# Shaping a nanobody against a SelT/SelW/SelH family protein

The target is a SelT/SelW/SelH family protein from unclassified Psychrilyobacter.

Target sequence: MKPVLSIEFCISCGYEKRALTLMETFVRLYKNDVSSFNLIPSSGGAFEIKFEDLLIFSKRSEDRFPITEELLRTLDEKIRDKK

Starting nanobody, numbered sequentially along the chain: QVQLVESGGGLVQAGGSLRLSCAASGFTFGSYIGYWYRQAPGKEREWVAAIASFKDRGRYADSVKGRFTISRDNAKNTVYLQMNSLKPEDTAVYYCNVLVLSDGPDNEDYWGQGTQVTVSA

The two are predicted to dock like this:
């Protein structure tokens, strides 16, 4: 079963454009490796990225937005491990 | 103005090989993902391959796995597609696409004009 890739983002904070931009990159690179891509509206300054049940980036923990290249390196490893 | 220029297309017999190049002019990319797409007459454009600027290994559509290899040379701002064991069904216009990655709210998306690949039976 192919994994799920999600972005939980604070909609009240105006993070939807960042979430959509990052999701574009995910979809265009991983469309054959992932069963679904989820955008999850949230609150409290969230910008949280999960691969299945694994939290691979947390704005709550890091107090910053993710660096896209770092996320892609991590995702490549996780996708390879699921194969 | 940024421009992507494809080259290397042409007519080849089935079983043959071609190497496509896609060179950027007008600037140097930072982090990016290079793509190849193709569109056969009367069909929708389809994704062929992708490679991130910081990786050596590409990703491929099932129809081309094992036959095509995407690569890149960051020093030359160039993305390549090596096409081996070509089949008539690979006949299409091949488009280079570069998505320049952003850590903020906007990516930059650039497309070439396309190069014709024709594979005769």

All structures and binding outcomes here are computed predictions, not measurements.

## The CDR3 tip and the CDR2 face

Is D103F deleterious to binding, given that the binder's Asp103 rests against target Ile67 and hydrogen-bonds to target Thr68 and, through its backbone, Arg18?

Yes, it is predicted to be deleterious, and the starting design remains the current lead. The variant cannot be placed reliably on the target. A phenyl ring cannot supply the side-chain hydrogen bonds to Thr68, which probably matters.

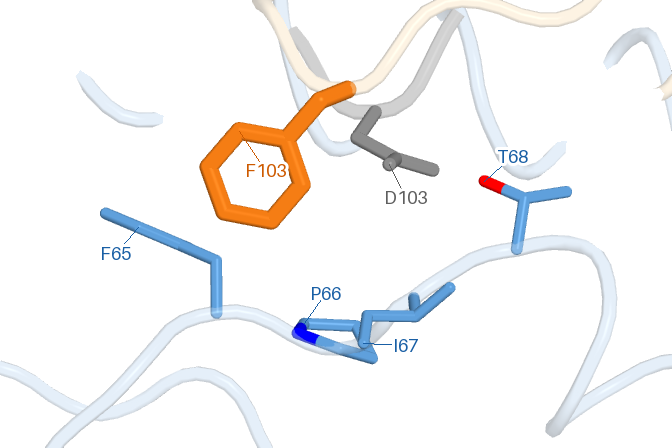
D103F beside target Ile67 and Thr68, with the old side chain in gray, the new one in orange and target residues in blue. Only one of the repeated predictions is pictured each time, with dashes for its possible hydrogen bonds; only those that persist from model to model count as bonds in the text.

The binder's Ser31 hydrogen-bonds to target Glu69, Tyr35 touches target Arg28, Phe54 covers target Glu69, Leu72 and Arg73, and Arg59 forms salt bridges with target Asp33 and Asp76. Quick sanity check on S31R+Y35Q+F54N+R59E: gain, loss, or wash?

A large predicted loss, with no dependable structure. Placing glutamate between the target's aspartates is a likely problem, though this step cannot separate the substitutions.

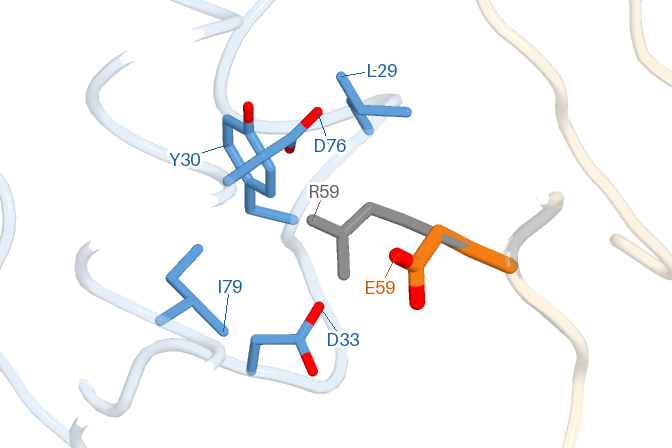
R59E, overlaid on the earlier design's pose, near target Tyr30, Asp33 and Asp76.

Does F54E+R59N+D103I+G104Y compromise recognition of the target? It replaces the binder's Phe54, Arg59 and Asp103, with the contacts just described, and Gly104, which only grazes target Arg18 and Thr21.

Yes, predicted recognition is severely compromised, and the binding geometry becomes uncertain. Aromatic packing, salt bridges and hydrogen bonds are plausibly all sacrificed together.

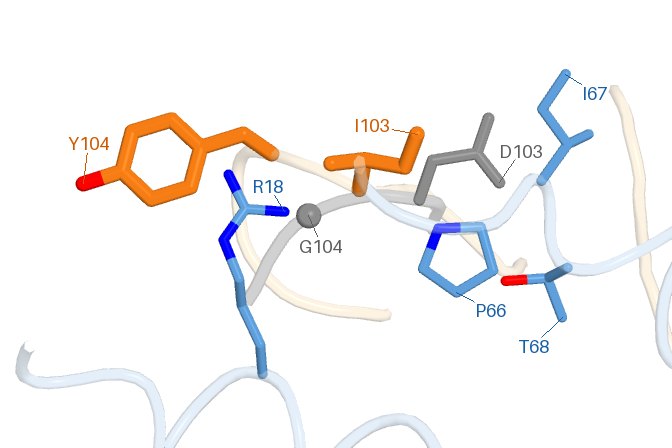
D103I+G104Y, superimposed on the earlier pose, with target Arg18, Ile67 and Thr68.

The binder's Lys55 forms a salt bridge with target Asp76 but lies near the similarly charged target Arg80. Is K55Y deleterious?

No; it is predicted to be advantageous, and the variant becomes the current lead. Tyr55 still lies against Asp76. Relief from repulsion by Arg80 may outweigh losing both the salt bridge and the packing of binder Leu99 against target Arg28.

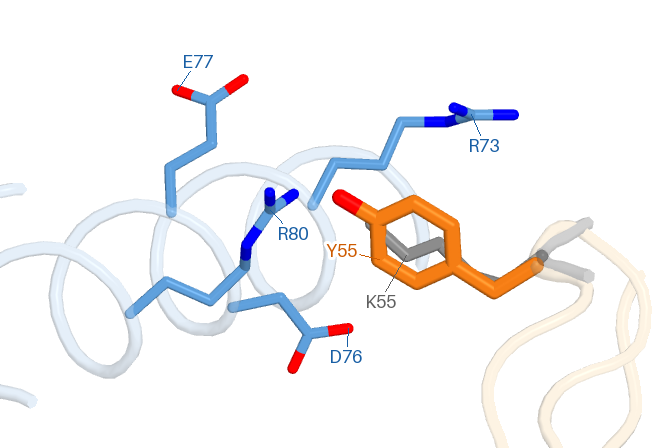
K55Y alongside target Arg73, Asp76 and Arg80.

Is G104F, at the binder glycine that skims target Arg18 and Thr21, a gain, a loss, or a wash?

A computed loss, so glycine stays. Phe104 leans on Arg18 and some contacts appear elsewhere, but binder Leu101 and Ser102 lose their hold on target Thr68. The ring may displace this part of CDR3.

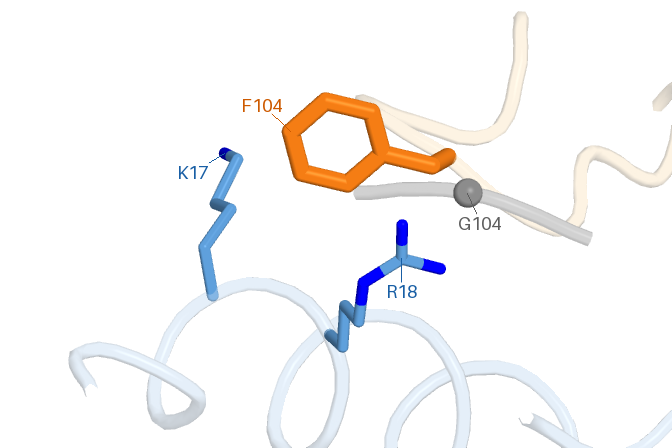
G104F next to target Lys17 and Arg18.

## Along CDR3 and across to the target's aspartates

Does N97H+L99V+L101R+D109W compromise recognition? The binder's Asn97 hydrogen-bonds to target Arg28, Asp109 forms a salt bridge with that arginine, Leu99 brushes it, and Leu101 touches target Thr68.

Yes, modelled recognition suffers greatly, and no trustworthy complex emerges. Removing polar partners of Arg28 is one plausible cause, but no substitution is tested alone.

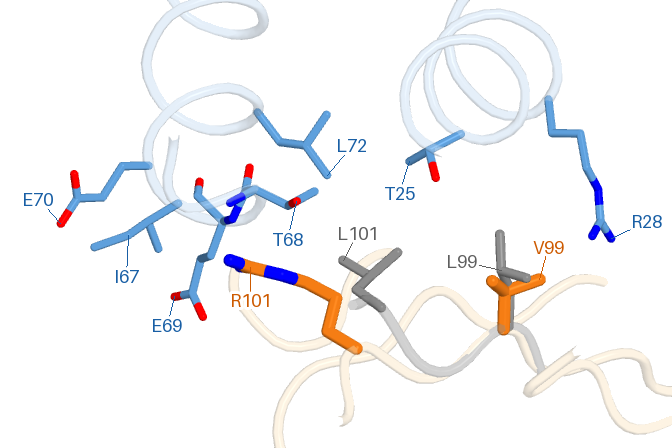
L101R+L99V, laid over the earlier pose, near target Thr25, Arg28 and Thr68.

The binder's Tyr35 lies against target Arg28, and Asp103 grips target Thr68. Its Pro105 touches target Lys17, with which binder Asp106 forms a salt bridge. Is Y35F+D103N+P105D+D106E deleterious?

No; the combination is computed to be advantageous and is carried forward. Phe35, Asn103 and Asp105 preserve their predecessors' contacts, while Glu106 gives up the salt bridge. Among the gains, binder Leu101 reaches target Thr25, and the backbone of binder Phe54 hydrogen-bonds to target Arg73. Asp105 may suit the positive surroundings of target Lys17 and Arg18, but the credit belongs to the whole set.

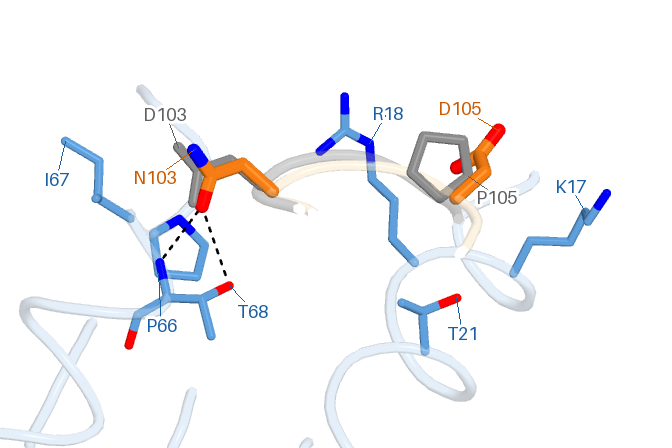
D103N+P105D with target Lys17, Arg18, Thr21 and Thr68.

The binder's Phe54 spans target Glu69, Leu72 and Arg73, Tyr55 meets target Asp76, and Leu101 touches target Thr25 and Thr68. Quick check on F54K+Y55N+L101Q: gain, loss, or wash?

A heavy predicted loss. Lys54 retains only Glu69, Asn55 hydrogen-bonds to Asp76, and Gln101 hardly reaches the target. New polar contacts apparently cannot replace the lost hydrophobic packing.

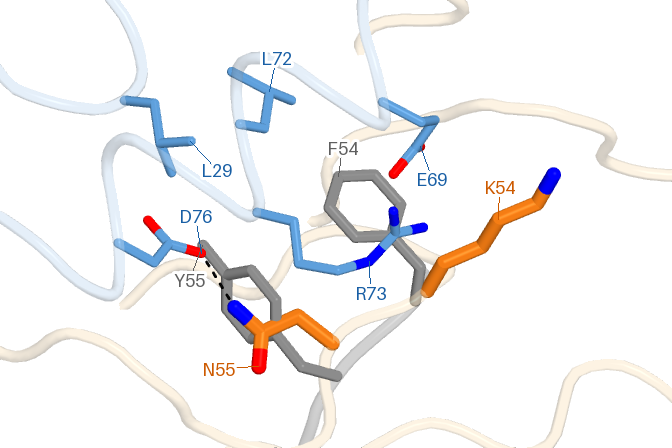
F54K+Y55N facing target Glu69, Leu72, Arg73 and Asp76.

Does I33W+R57D+R59A+E106S compromise recognition? The binder's Ile33 sits on target Leu29, Arg57 pairs with target Asp76, Arg59 pairs with target Asp33 and Asp76, and Glu106 scarcely meets target Thr21.

Yes, predicted recognition is far poorer, with no reliable placement. Stripping positive charge from beside the target's aspartates is a likely cause, and Trp33 may also be too bulky.

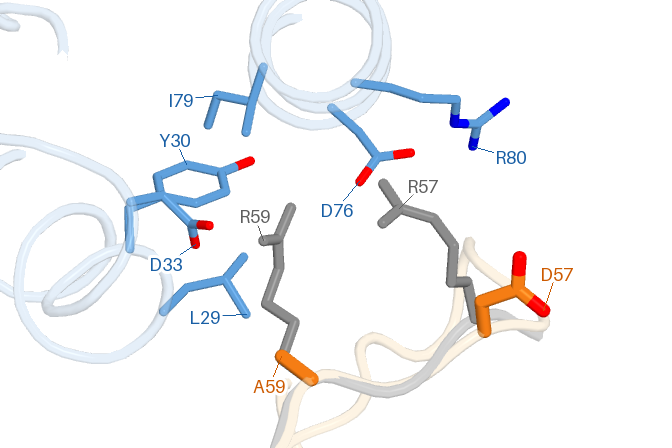
R59A+R57D, overlaid on the earlier pose, near target Asp33, Asp76 and Arg80.

Is D105W deleterious, where the binder's Asp105 touches target Lys17 and hydrogen-bonds through its backbone to target Thr21?

Yes, binding is expected to weaken. Trp105 keeps those contacts and adds target Arg18, while binder Glu106 gains a salt bridge to Lys17. The contacts do not explain the decline, though losing negative charge near this basic patch might.

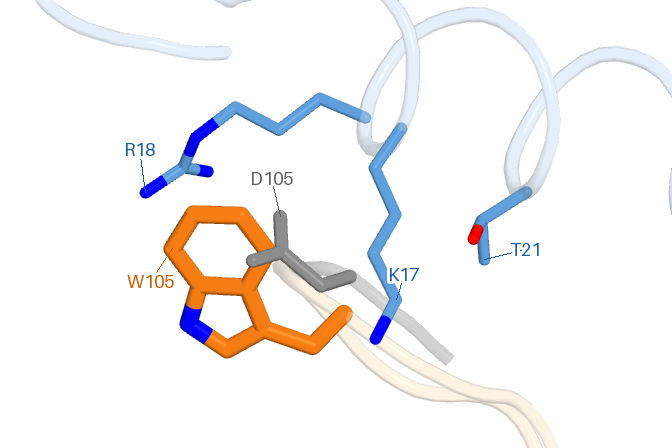
D105W beside target Lys17, Arg18 and Thr21.

With the binder's Leu101 nestled against target Thr25 and Thr68, is L101D a gain, a loss, or a wash?

A modelled loss. Asp101 hydrogen-bonds to both threonines, but binder Phe54, Ser102 and Asn103 lose backbone hydrogen bonds to the target. Partly burying a charge probably costs more than the new bonds return.

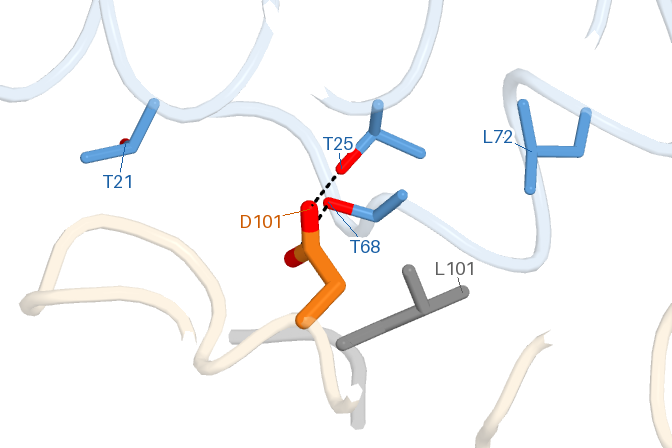
L101D among target Thr25, Thr68 and Leu72.

## Around the target's Arg28

The binder's Phe35 touches target Arg28, and Arg57 pairs with target Asp76 while lying against target Arg80. Its Arg59 contacts target Leu29, Tyr30, Asp33 and Asp76. Does F35I+R57L+R59K compromise recognition?

No, predicted recognition improves, and this becomes the current lead. Ile35 and Lys59 keep the old contacts, while Leu57 makes no lasting contact and removes a positive charge near Arg80. Binder Tyr37 loses its hydrogen bond to Arg28, but binder Trp47 now bonds to that residue's backbone and touches target Asn32, and binder Ala50 meets Leu29. The smaller residue at 35 may let the surfaces settle closer.

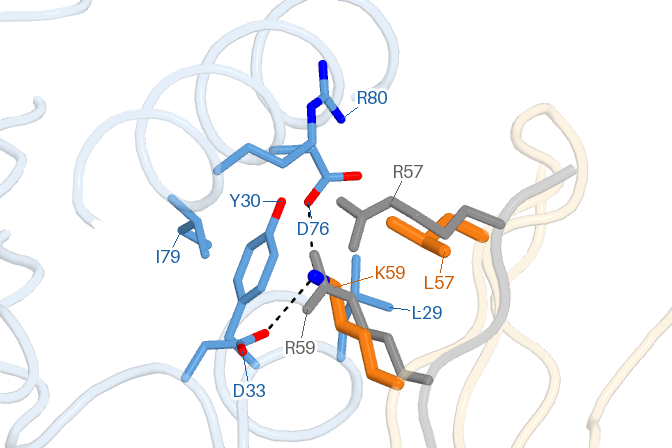
R59K+R57L with target Tyr30, Asp33, Asp76 and Arg80.

Is I35F deleterious on its own, returning phenylalanine to the spot where binder Ile35 meets target Arg28?

Yes, strongly so in the prediction. Phe35 still touches Arg28 and binder Tyr37 regains its hydrogen bond, but the new contacts of binder Trp47 and Ala50 vanish. This step isolates Ile35 as important in the current lead, probably because a ring props the surfaces apart.

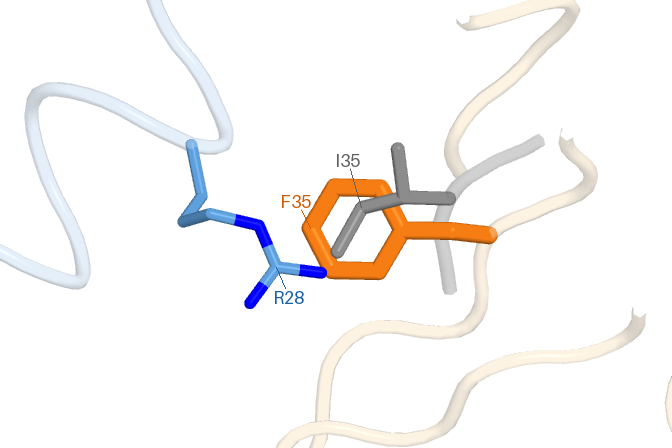
I35F against target Arg28.

The binder's Ile35 touches target Arg28, Tyr55 touches target Asp76 and now hydrogen-bonds to target Arg80, and Asp105 lies on target Lys17. Quick sanity check on I35Y+Y55I+D105P: gain, loss, or wash?

A predicted loss. Ile55 cannot bond to Arg80, while Pro105 adds contact with target Arg18. The same binder Trp47 and Ala50 contacts disappear as with Phe35, suggesting that a ring at 35 again contributes.

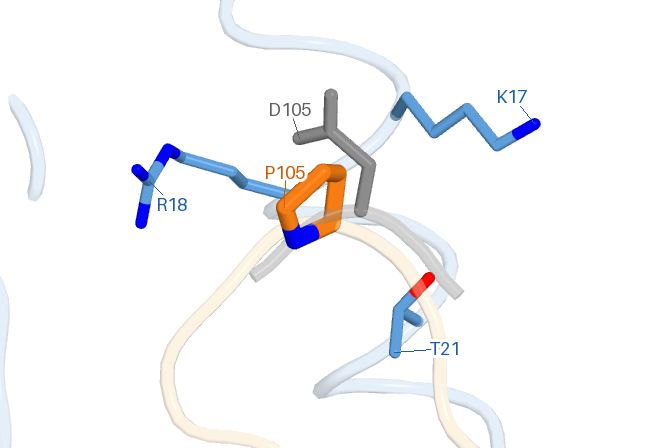
D105P near target Lys17, Arg18 and Thr21.

Does L99G compromise recognition, now that the binder's Leu99 rests on target Glu24 and Arg28?

Yes, computed recognition falls sharply. Gly99 makes no stable contact, binder Ala50 leaves target Leu29, and binder Glu106 loses a backbone hydrogen bond to target Thr21. Glycine likely leaves a cavity and loosens CDR3.

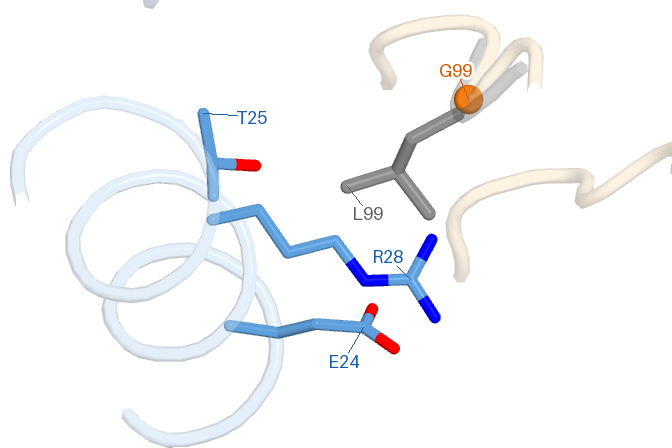
L99G opposite target Glu24, Thr25 and Arg28.

Is L99T+L101P+S102Y+N107I deleterious? Besides the binder's Leu99, it replaces Leu101 on target Thr25, Ser102, whose backbone bonds to target Thr68, and Asn107, which hydrogen-bonds to target Thr21, Glu24 and Thr25.

Yes, it is predicted to be highly deleterious. Thr99 hydrogen-bonds to target Arg28 and Pro101 touches Thr25 and Thr68, but Tyr102 loses the backbone bond and Ile107 offers only packing. Disruption of the loop's hydrogen-bond network may be responsible.

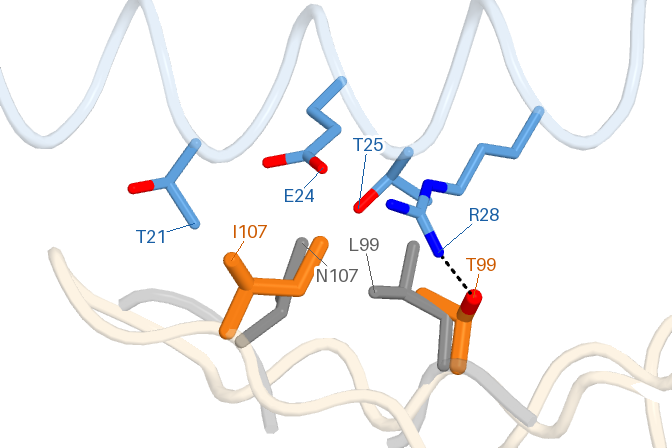
N107I+L99T along target Thr21, Glu24, Thr25 and Arg28.

## Around the target's Leu29 and Asp76

What about I33V, which shortens the binder side chain resting on target Leu29: gain, loss, or wash?

A predicted wash, so the current lead keeps Ile33. Val33 also reaches Leu29, suggesting that the extra carbon matters little.

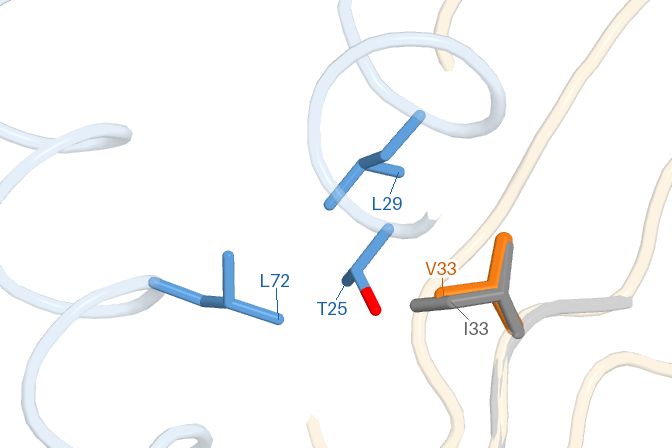
I33V with target Thr25, Leu29 and Leu72.

The binder's Ile33 and Lys59 both touch target Leu29, Lys59 also pairs with target Asp33 and Asp76, and Tyr55 contacts target Asp76 and Arg80. Does I33Q+Y55W+K59W compromise recognition?

Yes, modelled recognition is much worse. Gln33 adds a hydrogen bond to the backbone of target Thr25, Trp55 trades the Arg80 bond for contact with target Arg73, and Trp59 spreads as far as target Ile79 and Lys83. Broader contact seemingly fails to repay the lost salt bridges, although the other substitutions may share the blame.

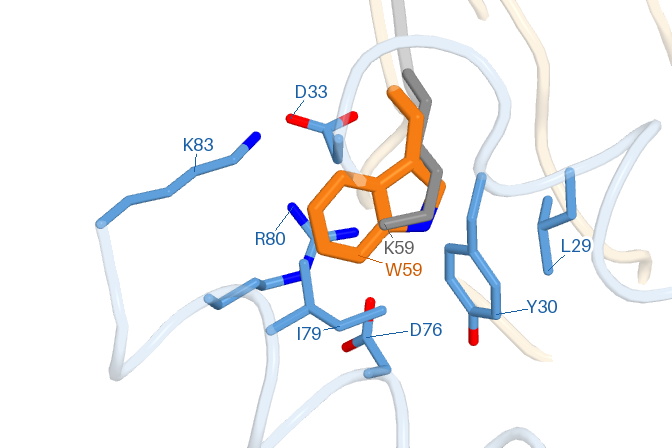
K59W among target Tyr30, Asp33, Asp76, Ile79 and Lys83.

The binder's Tyr55 hydrogen-bonds to target Arg80, Asn103 holds target Arg18, Ile67 and Thr68, and Asp109 pairs with target Arg28 while sitting near target Glu24. Is Y55L+N103L+D109S deleterious?

Yes, it is predicted to be deleterious. Leu55 lies on target Arg73 and Asp76, Leu103 loses steady contact, and Ser109 replaces the salt bridge with a hydrogen bond. The result fits a need for polarity at 103 without isolating it.

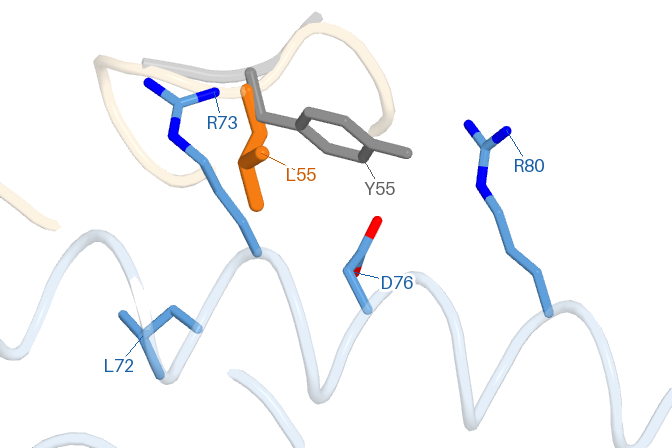
Y55L beside target Arg73, Asp76 and Arg80.

## The whole interface

The best design carries Y35I+K55Y+R57L+R59K+D103N+P105D+D106E and is predicted to bind far better than the start, with a confidently modelled interface.

Final sequence: QVQLVESGGGLVQAGGSLRLSCAASGFTFGSYIGIWYRQAPGKEREWVAAIASFYDLGKYADSVKGRFTISRDNAKNTVYLQMNSLKPEDTAVYYCNVLVLSNGDENEDYWGQGTQVTVSA

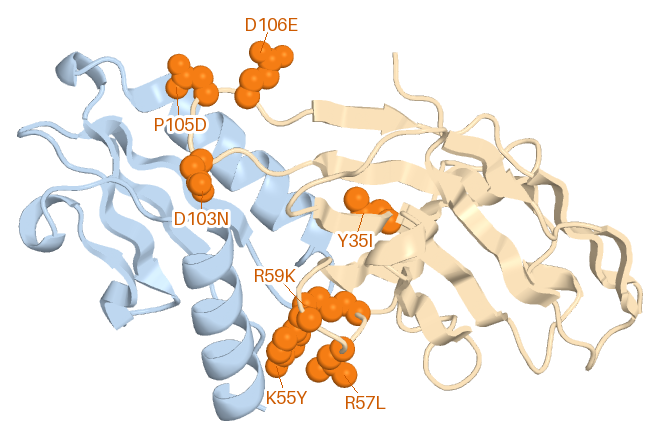
The final complex, with the target in pale blue, the binder in pale orange and side chains that differ from the start as orange spheres.

What does this target want from a binder?

Around target Arg28 and Leu29, the predictions favor aliphatic binder side chains: isoleucine at 35, leucine at 99, and isoleucine or valine at 33. Binder Trp47, Asn97 and Asp109 supply polar partners for Arg28.

In CDR2, they favor lysine or arginine at 59 between target Asp33 and Asp76, and phenylalanine at 54 over target Leu72, although both positions change only in combinations. At 55, near target Arg80, tyrosine is preferred to lysine.

In CDR3, they favor leucine at 101, asparagine or aspartate at 103 to hydrogen-bond with target Thr68, glycine at 104 and aspartate at 105, with binder Asn107 bonding to target Thr21, Glu24 and Thr25.

They argue against a ring at 35, large aromatics at 103 to 105, a cavity at 99, an acid at 101 and loss of the positive charge at 59. Added contacts tend not to help predicted binding when they come at the cost of the close fit at target Arg28 or the hydrogen bonds to target Thr68.